The binder covers a patch of helices and loops on the target, a Reprolysin-like metallo-peptidase of family M12B, where lysine and arginine side chains lie among aromatic and aliphatic ones. The binder, an 84-residue miniprotein, meets this surface with its second helix, its second strand and several loops. All structures and binding effects described here come from prediction, and none has been measured.

Target sequence: MITKYDPKIYPLKLYVAVGDDQWGKIYRKFTQHNHDPIDIYKDEIKGCDGMTILVREKSTNNLGVLIWLSNDGIGVKTIAHESAHFVCNVFDYCDIAMGYQNGQDEHFAYLLGWCVECVMDSVTKYLKNNNYED

Starting binder sequence: GKFTVKLYKKGSKESYEAAVELYKLVDDYDNETILDAIYGLSFEYGSPPMIFDEDGNPAVDADQFTADDLKDVIAQLIEIYENQ

The two are predicted to dock like this:
């Protein structure tokens, strides 16, 4: 399952893919930013809990950031880690500066919180779809 | 056919064998499942195909394919593997 989220005020979409079995769907729906096929394969992600990559959606030509979580990578540590990479990708693309003091990190903190909520929404949907019973 | 397959990397023997088996399964699953499996050959074996419509646009939506279209796509991929 791959879910699309729009941060609205930023020009990059967020895509969240949860599960080890999503890579066929990832290759179908996305290319690299330069329209080349995604070139990340099983051997490269073996043992990875998650991944954050810049992608282009084939159907819309929209640029965005894909967060993928493995089945073993569902957890607060990985979600926070990948969400920070999402925000850094957005800020790098937009040439947005930040700092550490006097509220200079607030835009980072807000976008990070939004991203974590989106990833948690996708994880919740994934867990419901794969766990009818507790 | 209505669709053109392009392969960006050489396929492996395993890619070829998996495509042959997938061809036999087209009528057993829905089109989205088969289409995702065609692309999933890349994950397992490092050979990502791309599928284009008659206008040269990426053919992403499963609803634009019939089962016969998917058989044709897989047959094209098999032929590419045989000639590489």
């Amino acid at each position: 399952m791959i879910t699309k989220y729009d941060p609205k005020i930023y020009p990059l979409k967020l895509y969240v893919a949860v599960g080890d079995d999503q890579w066929g769907k990832i290759y179908r729906k996305f290319t690299q930013h330069n329209h080349d096929p995604i070139d990340i394969y099983k051997d490269e992600i073996k043992g990875c809990d998650g991944m954050t990559i810049l992608v282009r959606e084939k159907s819309t030509n929209n640029l965005g950031v894909l967060i993928w979580l493995s089945n073993d990578g569902i957890g607060v540590k990985t979600i926070a880690h990948e969400s920070a990479h999402f925000v850094c990708n957005v800020f790098d693309y937009c040439d947005i500066a930040m700092g550490y003091q006097n509220g200079q990190d607030e835009h980072f903190a807000y976008l990070l919180g939004w991203c974590v909520e989106c990833v948690m929404d996708s994880v919740t949907k994934y867990l419901k779809n794969n766990n009818y019973e507790d | 056919g209505k669709f053109t397959v392009k392969l960006y990397k050489k396929g492996s023997k395993e890619s070829y064998e998996a495509a042959v088996e997938l061809y036999k399964l087209v009528d057993d699953y829905d089109n989205e499942t088969i289409l995702d499996a065609i692309y999933g050959l890349s994950f397992e074996y490092g050979s990502p195909p791309m599928i284009f419509d008659e206008d040269g646009n990426p053919a992403v939506d499963a609803d634009q394919f019939t089962a016969d279209d998917l058989k044709d796509v897989i047959a094209q991929l098999i032929e590419i593997y045989e000639n590489q």

Each candidate is built on the best design so far, called the reference, and compared with it. Substitutions are always in the binder.

## Candidate 1

With p.Glu32Gln and p.Glu44Gln together, the binder ranks far worse than the starting design. In the reference, both glutamates sit on helix 2 and form salt bridges, Glu32 with target Lys25 and Arg28, and Glu44 with target Lys42. Glutamine keeps their length but removes their charge. The candidate has no reliable placement on the target, and the pair cannot show which loss matters more.

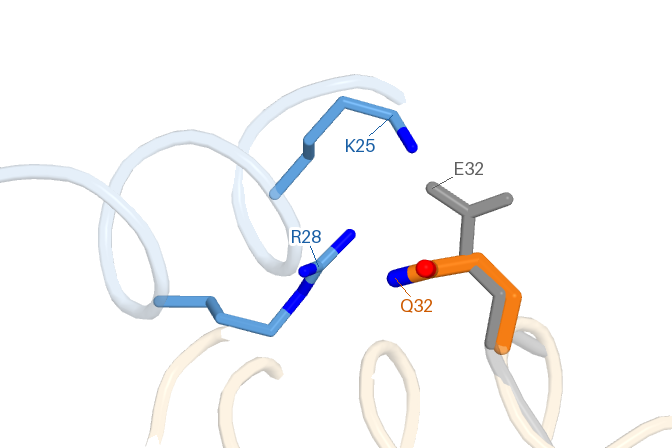
p.Glu32Gln laid onto the earlier design's pose near target Lys25 and Arg28, with the old side chain gray, the new one orange and target residues blue. In every panel, a dashed line is a polar contact in that particular model; a bond that most other predictions lack is treated as absent in the text.

## Candidate 2

On its own, p.Glu32Gln is predicted to bind far more weakly, again without a dependable pose. This substitution is therefore enough to reproduce the previous setback, leaving the role of Glu44 open. An amide can still form hydrogen bonds, so the likely requirement is a negative charge facing target Lys25 and Arg28.

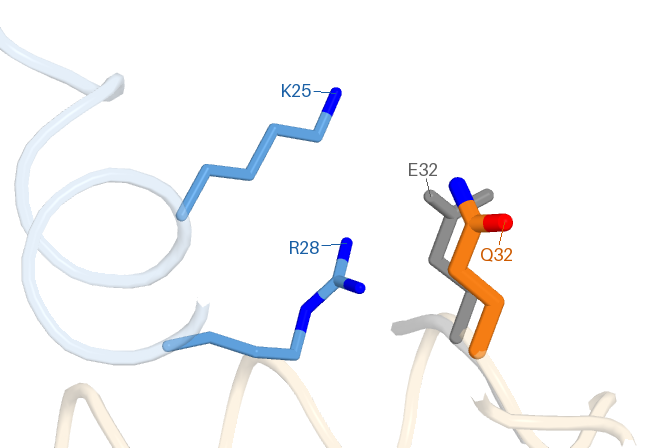
Close-up of p.Glu32Gln with target Lys25 and Arg28.

## Candidate 3

The substitution p.Pro58Val is expected to hurt binding. Binder Pro58 lies in a loop and rests against target Lys58, and valine does the same, so the contacts do not explain the decline. Proline's ring restricts the backbone and may help hold this loop in shape.

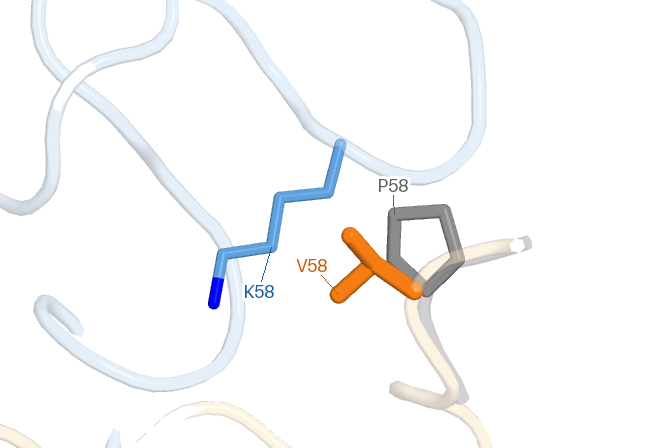
Close-up of p.Pro58Val with target Lys58.

## Candidate 4

Combining p.Glu32Gln and p.Asp36Gln is strongly disfavored by the calculation. Binder Asp36 sits one helical turn from Glu32, leaning on target Lys25 and forming salt bridges with both Lys25 and Arg28. With both acids neutralized, no convincing complex emerges. Since p.Glu32Gln alone already has this effect, little is learned about position 36.

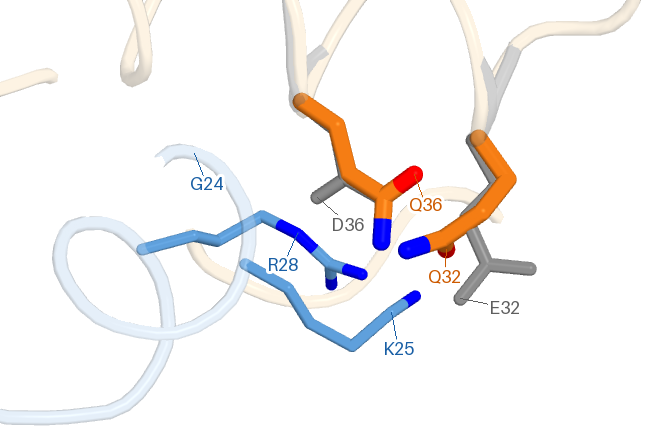
p.Asp36Gln and p.Glu32Gln laid onto the earlier design's pose, with target Gly24, Lys25 and Arg28.

## Candidate 5

The pair p.Asp36Ala and p.Phe43Tyr ranks far worse. Alanine removes the carboxylate that binder Asp36 offers to target Lys25 and Arg28. Tyrosine adds a hydroxyl to binder Phe43, which in the reference nestles among target Trp23, Tyr27, Tyr41, Lys42 and Ile45 and makes a main-chain hydrogen bond with Lys42. The new binding mode is uncertain, and neither substitution can be singled out.

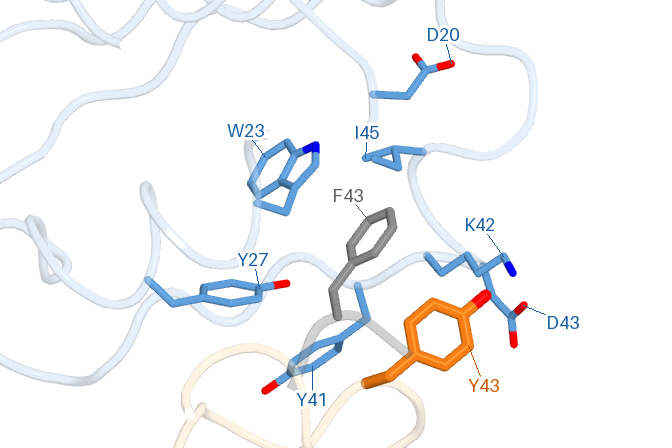
p.Phe43Tyr laid onto the earlier design's pose, with target residues including Trp23, Tyr27, Lys42 and Ile45.

## Candidate 6

A binder carrying p.Phe43Ile and p.Pro48Phe is predicted to bind much more weakly. Isoleucine replaces the flat ring beside target Trp23 and Tyr27 with a smaller, branched group. Phenylalanine adds bulk in a loop where binder Pro48 fits against target Pro37 and Tyr41. Either could spoil the fit, but there is no trustworthy pose to inspect.

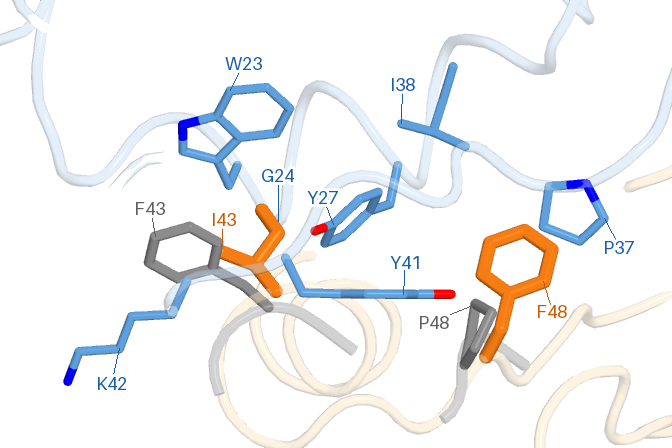
p.Phe43Ile and p.Pro48Phe laid onto the earlier design's pose, with target residues including Trp23, Tyr27, Pro37 and Tyr41.

## Candidate 7

Together, p.Leu35Ala and p.Phe43Lys are expected to hurt binding severely. Binder Leu35, on helix 2, lies against target Arg28, and alanine offers much less surface there. Lysine at position 43 brings a positive charge to a largely hydrophobic site that also includes target Lys42. Both are plausible causes, though the binder's position is too uncertain to confirm either.

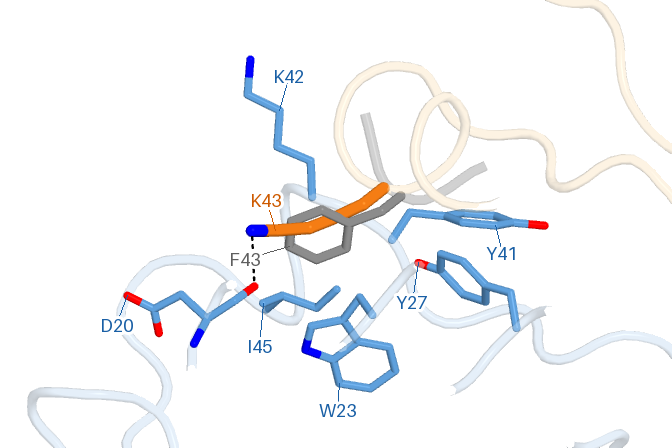
Close-up of p.Phe43Lys with target residues including Trp23, Tyr27, Lys42 and Ile45.

## Candidate 8

The calculation strongly disfavors p.Glu32Pro with p.Tyr39Glu. Proline removes the acid facing target Lys25 and Arg28 and may distort helix 2. Binder Tyr39 normally spreads over target Gly24, Tyr27 and Arg28, a broad contact that glutamate is unlikely to reproduce. No clear pose results, so the new acid evidently does not rescue the pair.

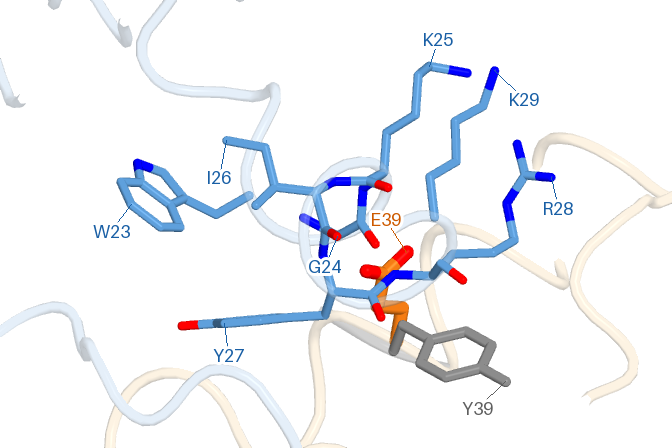
p.Tyr39Glu laid onto the earlier design's pose, with target residues including Gly24, Tyr27 and Arg28.

## Candidate 9

With p.Glu32Lys and p.Phe43Leu, the design ranks far below the reference and has no well-defined placement. Lysine reverses the charge opposite target Lys25 and Arg28, probably turning attraction into repulsion. Leucine keeps position 43 hydrophobic but gives up the ring. Given the sensitivity of position 32, this does not establish whether leucine alone would be tolerated.

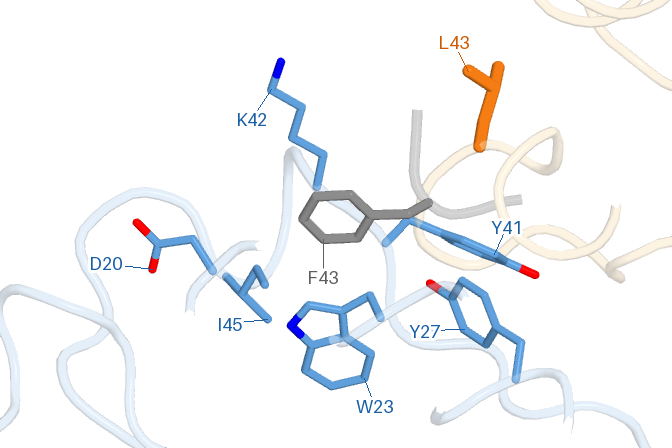
p.Phe43Leu laid onto the earlier design's pose, with target residues including Trp23, Tyr27, Tyr41 and Ile45.

## Candidate 10

Introducing p.Leu35Pro and p.Gly40Ser gives a binder predicted to bind far more weakly. Proline replaces the leucine that meets target Arg28 and removes a backbone hydrogen-bond donor within helix 2. Binder Gly40 only grazes target Gly24, and serine might crowd that spot. Without a credible model of the complex, both explanations remain conjecture.

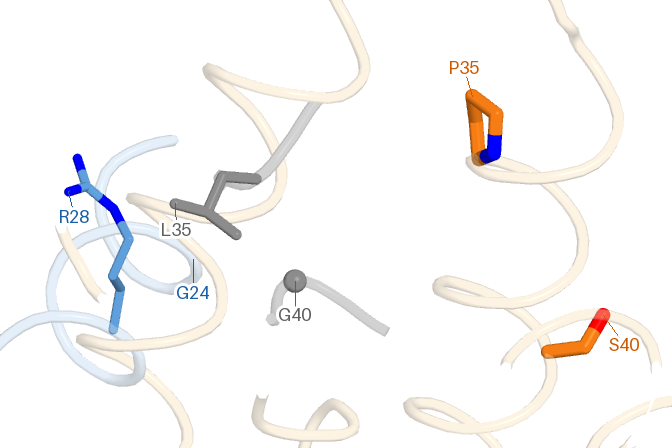
p.Leu35Pro and p.Gly40Ser laid onto the earlier design's pose, with target Gly24 and Arg28.

## Candidate 11

The single substitution p.Asp36Glu ranks far worse. Glutamate keeps the contact with target Lys25 and the salt bridges to Lys25 and Arg28. Elsewhere, however, binder Glu32 loses its bridge to Lys25, and binder Phe43 loses contact with target Tyr41. The extra methylene may shift the charged network and the seating of the helix, suggesting that charge alone is insufficient here.

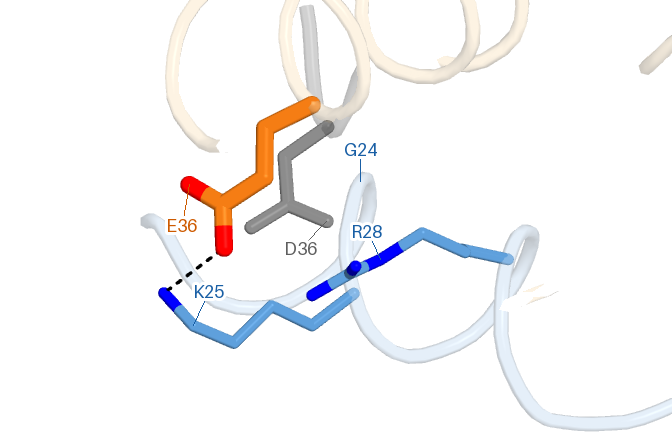
Close-up of p.Asp36Glu with target Gly24, Lys25 and Arg28.

## Candidate 12

The calculation disfavors p.Asp36Asn. Asparagine still touches target Lys25 and forms a hydrogen bond with Arg28, but the salt bridges at this position disappear, as does the one between binder Glu32 and Lys25. The penalty is smaller than for glutamate. Position 36 thus appears to need both aspartate's length and its charge, with added length the more costly departure.

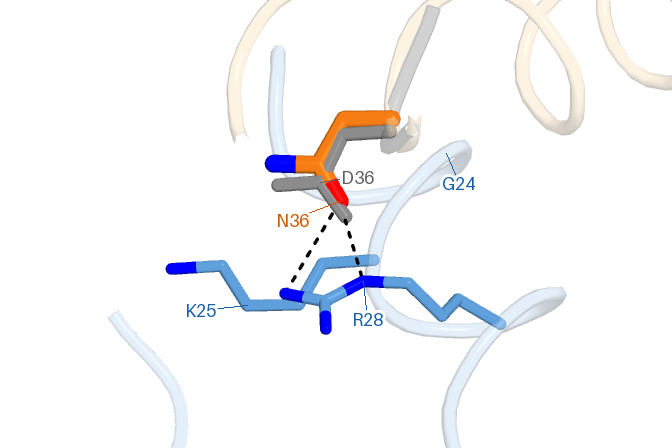
Close-up of p.Asp36Asn with target Gly24, Lys25 and Arg28.

## Candidate 13

Pairing p.Glu32Asp with p.Asp36Leu is expected to hurt binding greatly. Aspartate retains the charge at position 32 with a shorter reach, while leucine leaves target Lys25 and Arg28 without their acidic partner at position 36. The binder finds no reliable pose, and the two effects cannot be separated. The starting design remains the reference.

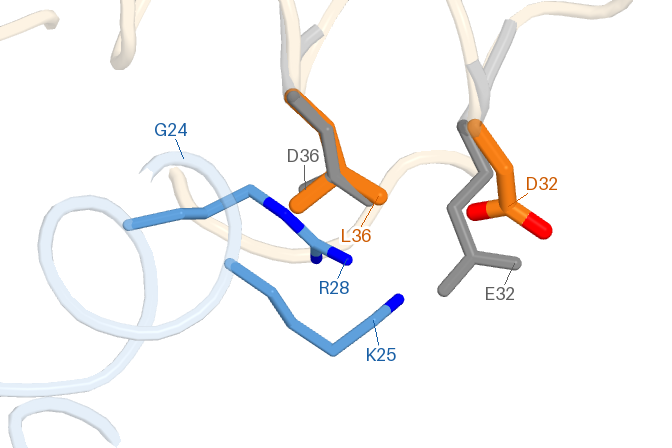
p.Asp36Leu and p.Glu32Asp laid onto the earlier design's pose, with target Gly24, Lys25 and Arg28.

## Candidate 14

With p.Phe52Tyr, the binder is predicted to bind more tightly. Position 52 lies on strand 2, and neither ring makes a lasting contact with the target, so the interface offers no explanation. The hydroxyl may act through the binder's own fold. The substitution is carried forward in a new reference.

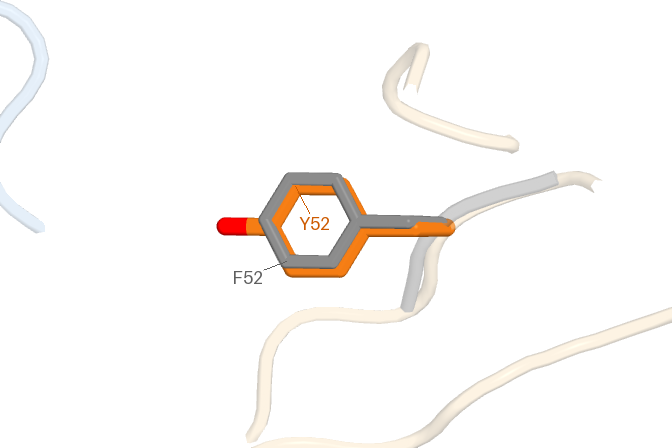
Close-up of p.Phe52Tyr, with no target residue near enough to be drawn.

## Candidate 15

The combination of p.Glu17Asp and p.Ser42Ala ranks better than the new reference. Position 17, on helix 1, has no consistent target contact before or after. At position 42, alanine rests against target Tyr27 as serine did, and binder Met50 gains a contact with target Thr31. Alanine favors helices and may suit an aromatic neighbor better than a hydroxyl does, but neither substitution is tested alone. Both are kept.

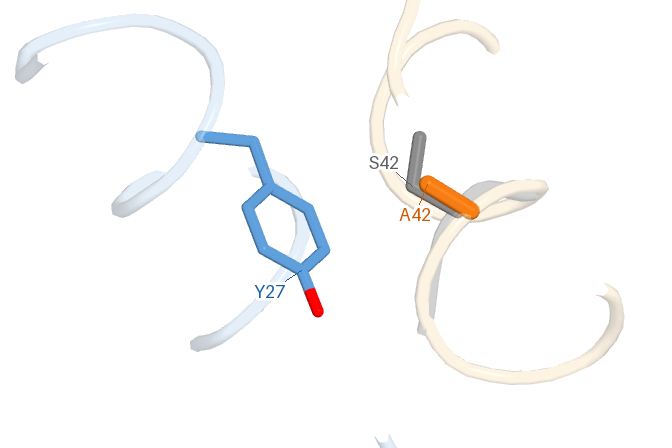
Close-up of p.Ser42Ala with target Tyr27.

## Candidate 16

Adding p.Phe43Tyr and p.Gly46Ser is expected to help binding. Binder Tyr43 keeps the contacts with target Trp23, Tyr27, Lys42 and Ile45, along with the main-chain hydrogen bond, but no longer meets Tyr41. That target ring is now engaged by binder Ala42 and by the loop residue Ser46, where glycine only brushed it. Binder Asp36 also gains target Gly24, while binder Pro48 and Met50 lose target Tyr27 and Thr31, respectively.

The gain may come from this redistribution around Tyr41, and it belongs to the pair, which enters the reference. Because tyrosine is accommodated here, p.Asp36Ala becomes the likelier cause of the decline in candidate 5.

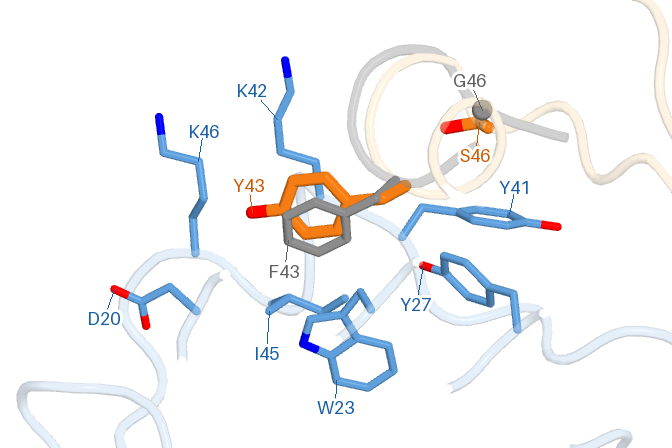
Close-up of p.Phe43Tyr and p.Gly46Ser with target residues including Trp23, Tyr27, Tyr41 and Lys42.

## Candidate 17

A binder with p.Tyr43Phe and p.Ser46Pro ranks far worse than the reference. Phenylalanine retains the same target partners as tyrosine, and proline still lies against target Tyr41, so the contacts leave the drop unexplained. Phe43 served in earlier references, which casts suspicion on proline constraining the loop, although it is not tested alone. Neither substitution is kept.

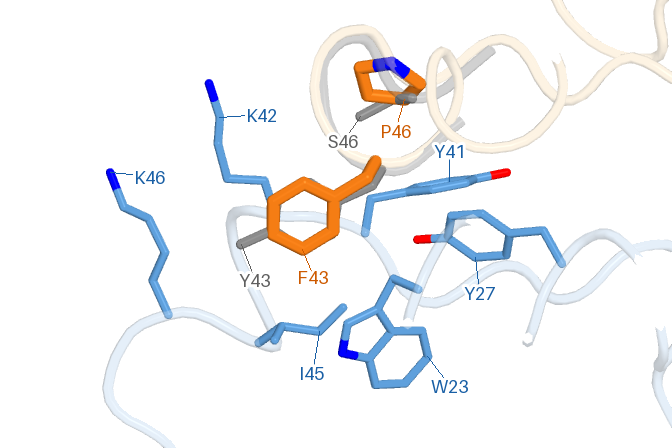
Close-up of p.Tyr43Phe and p.Ser46Pro with target residues including Trp23, Tyr27, Tyr41 and Lys42.

## The final design

The overall best is candidate 16, which carries p.Glu17Asp, p.Ser42Ala, p.Phe43Tyr, p.Gly46Ser and p.Phe52Tyr. It ranks far better than the starting design, and its interface is predicted with confidence.

Final binder sequence: GKFTVKLYKKGSKESYDAAVELYKLVDDYDNETILDAIYGLAYEYSSPPMIYDEDGNPAVDADQFTADDLKDVIAQLIEIYENQ

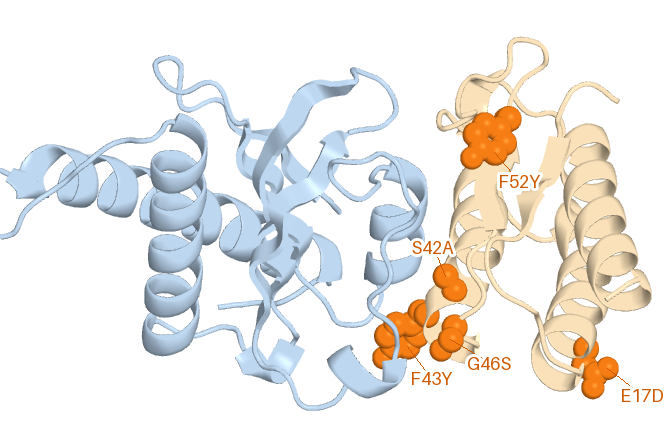
The whole final complex, with the target pale blue, the binder pale orange and side chains that differ from the start as orange spheres.

## What this target wants

The predictions favor acids of the appropriate length opposite target Lys25 and Arg28: glutamate at binder position 32 and aspartate at 36. These have the clearest support from single substitutions. Binder Glu44 pairs with target Lys42, though its contribution is not isolated.

Further along helix 2, the favored designs have an aromatic ring at 43 against target Trp23, Tyr27, Lys42 and Ile45, with Leu35 and Tyr39 covering target Arg28. The best has small side chains, Ala42 and Ser46, beside target Tyr41. Evidence for these positions comes only from paired substitutions. Outside the helix, binder Pro58 is preferred to valine against target Lys58, and Tyr52 to phenylalanine despite lacking a steady contact. Binder Met50 and Val60 also meet target Lys58, and Val60 hydrogen-bonds through its backbone to Arg28, but neither is varied.

The predictions argue against neutralizing the acid at 32 or 36 and against lengthening the one at 36. More tentatively, they discourage nonaromatic residues at 39 and 43, bulk at 48, and proline within helix 2 or at 46.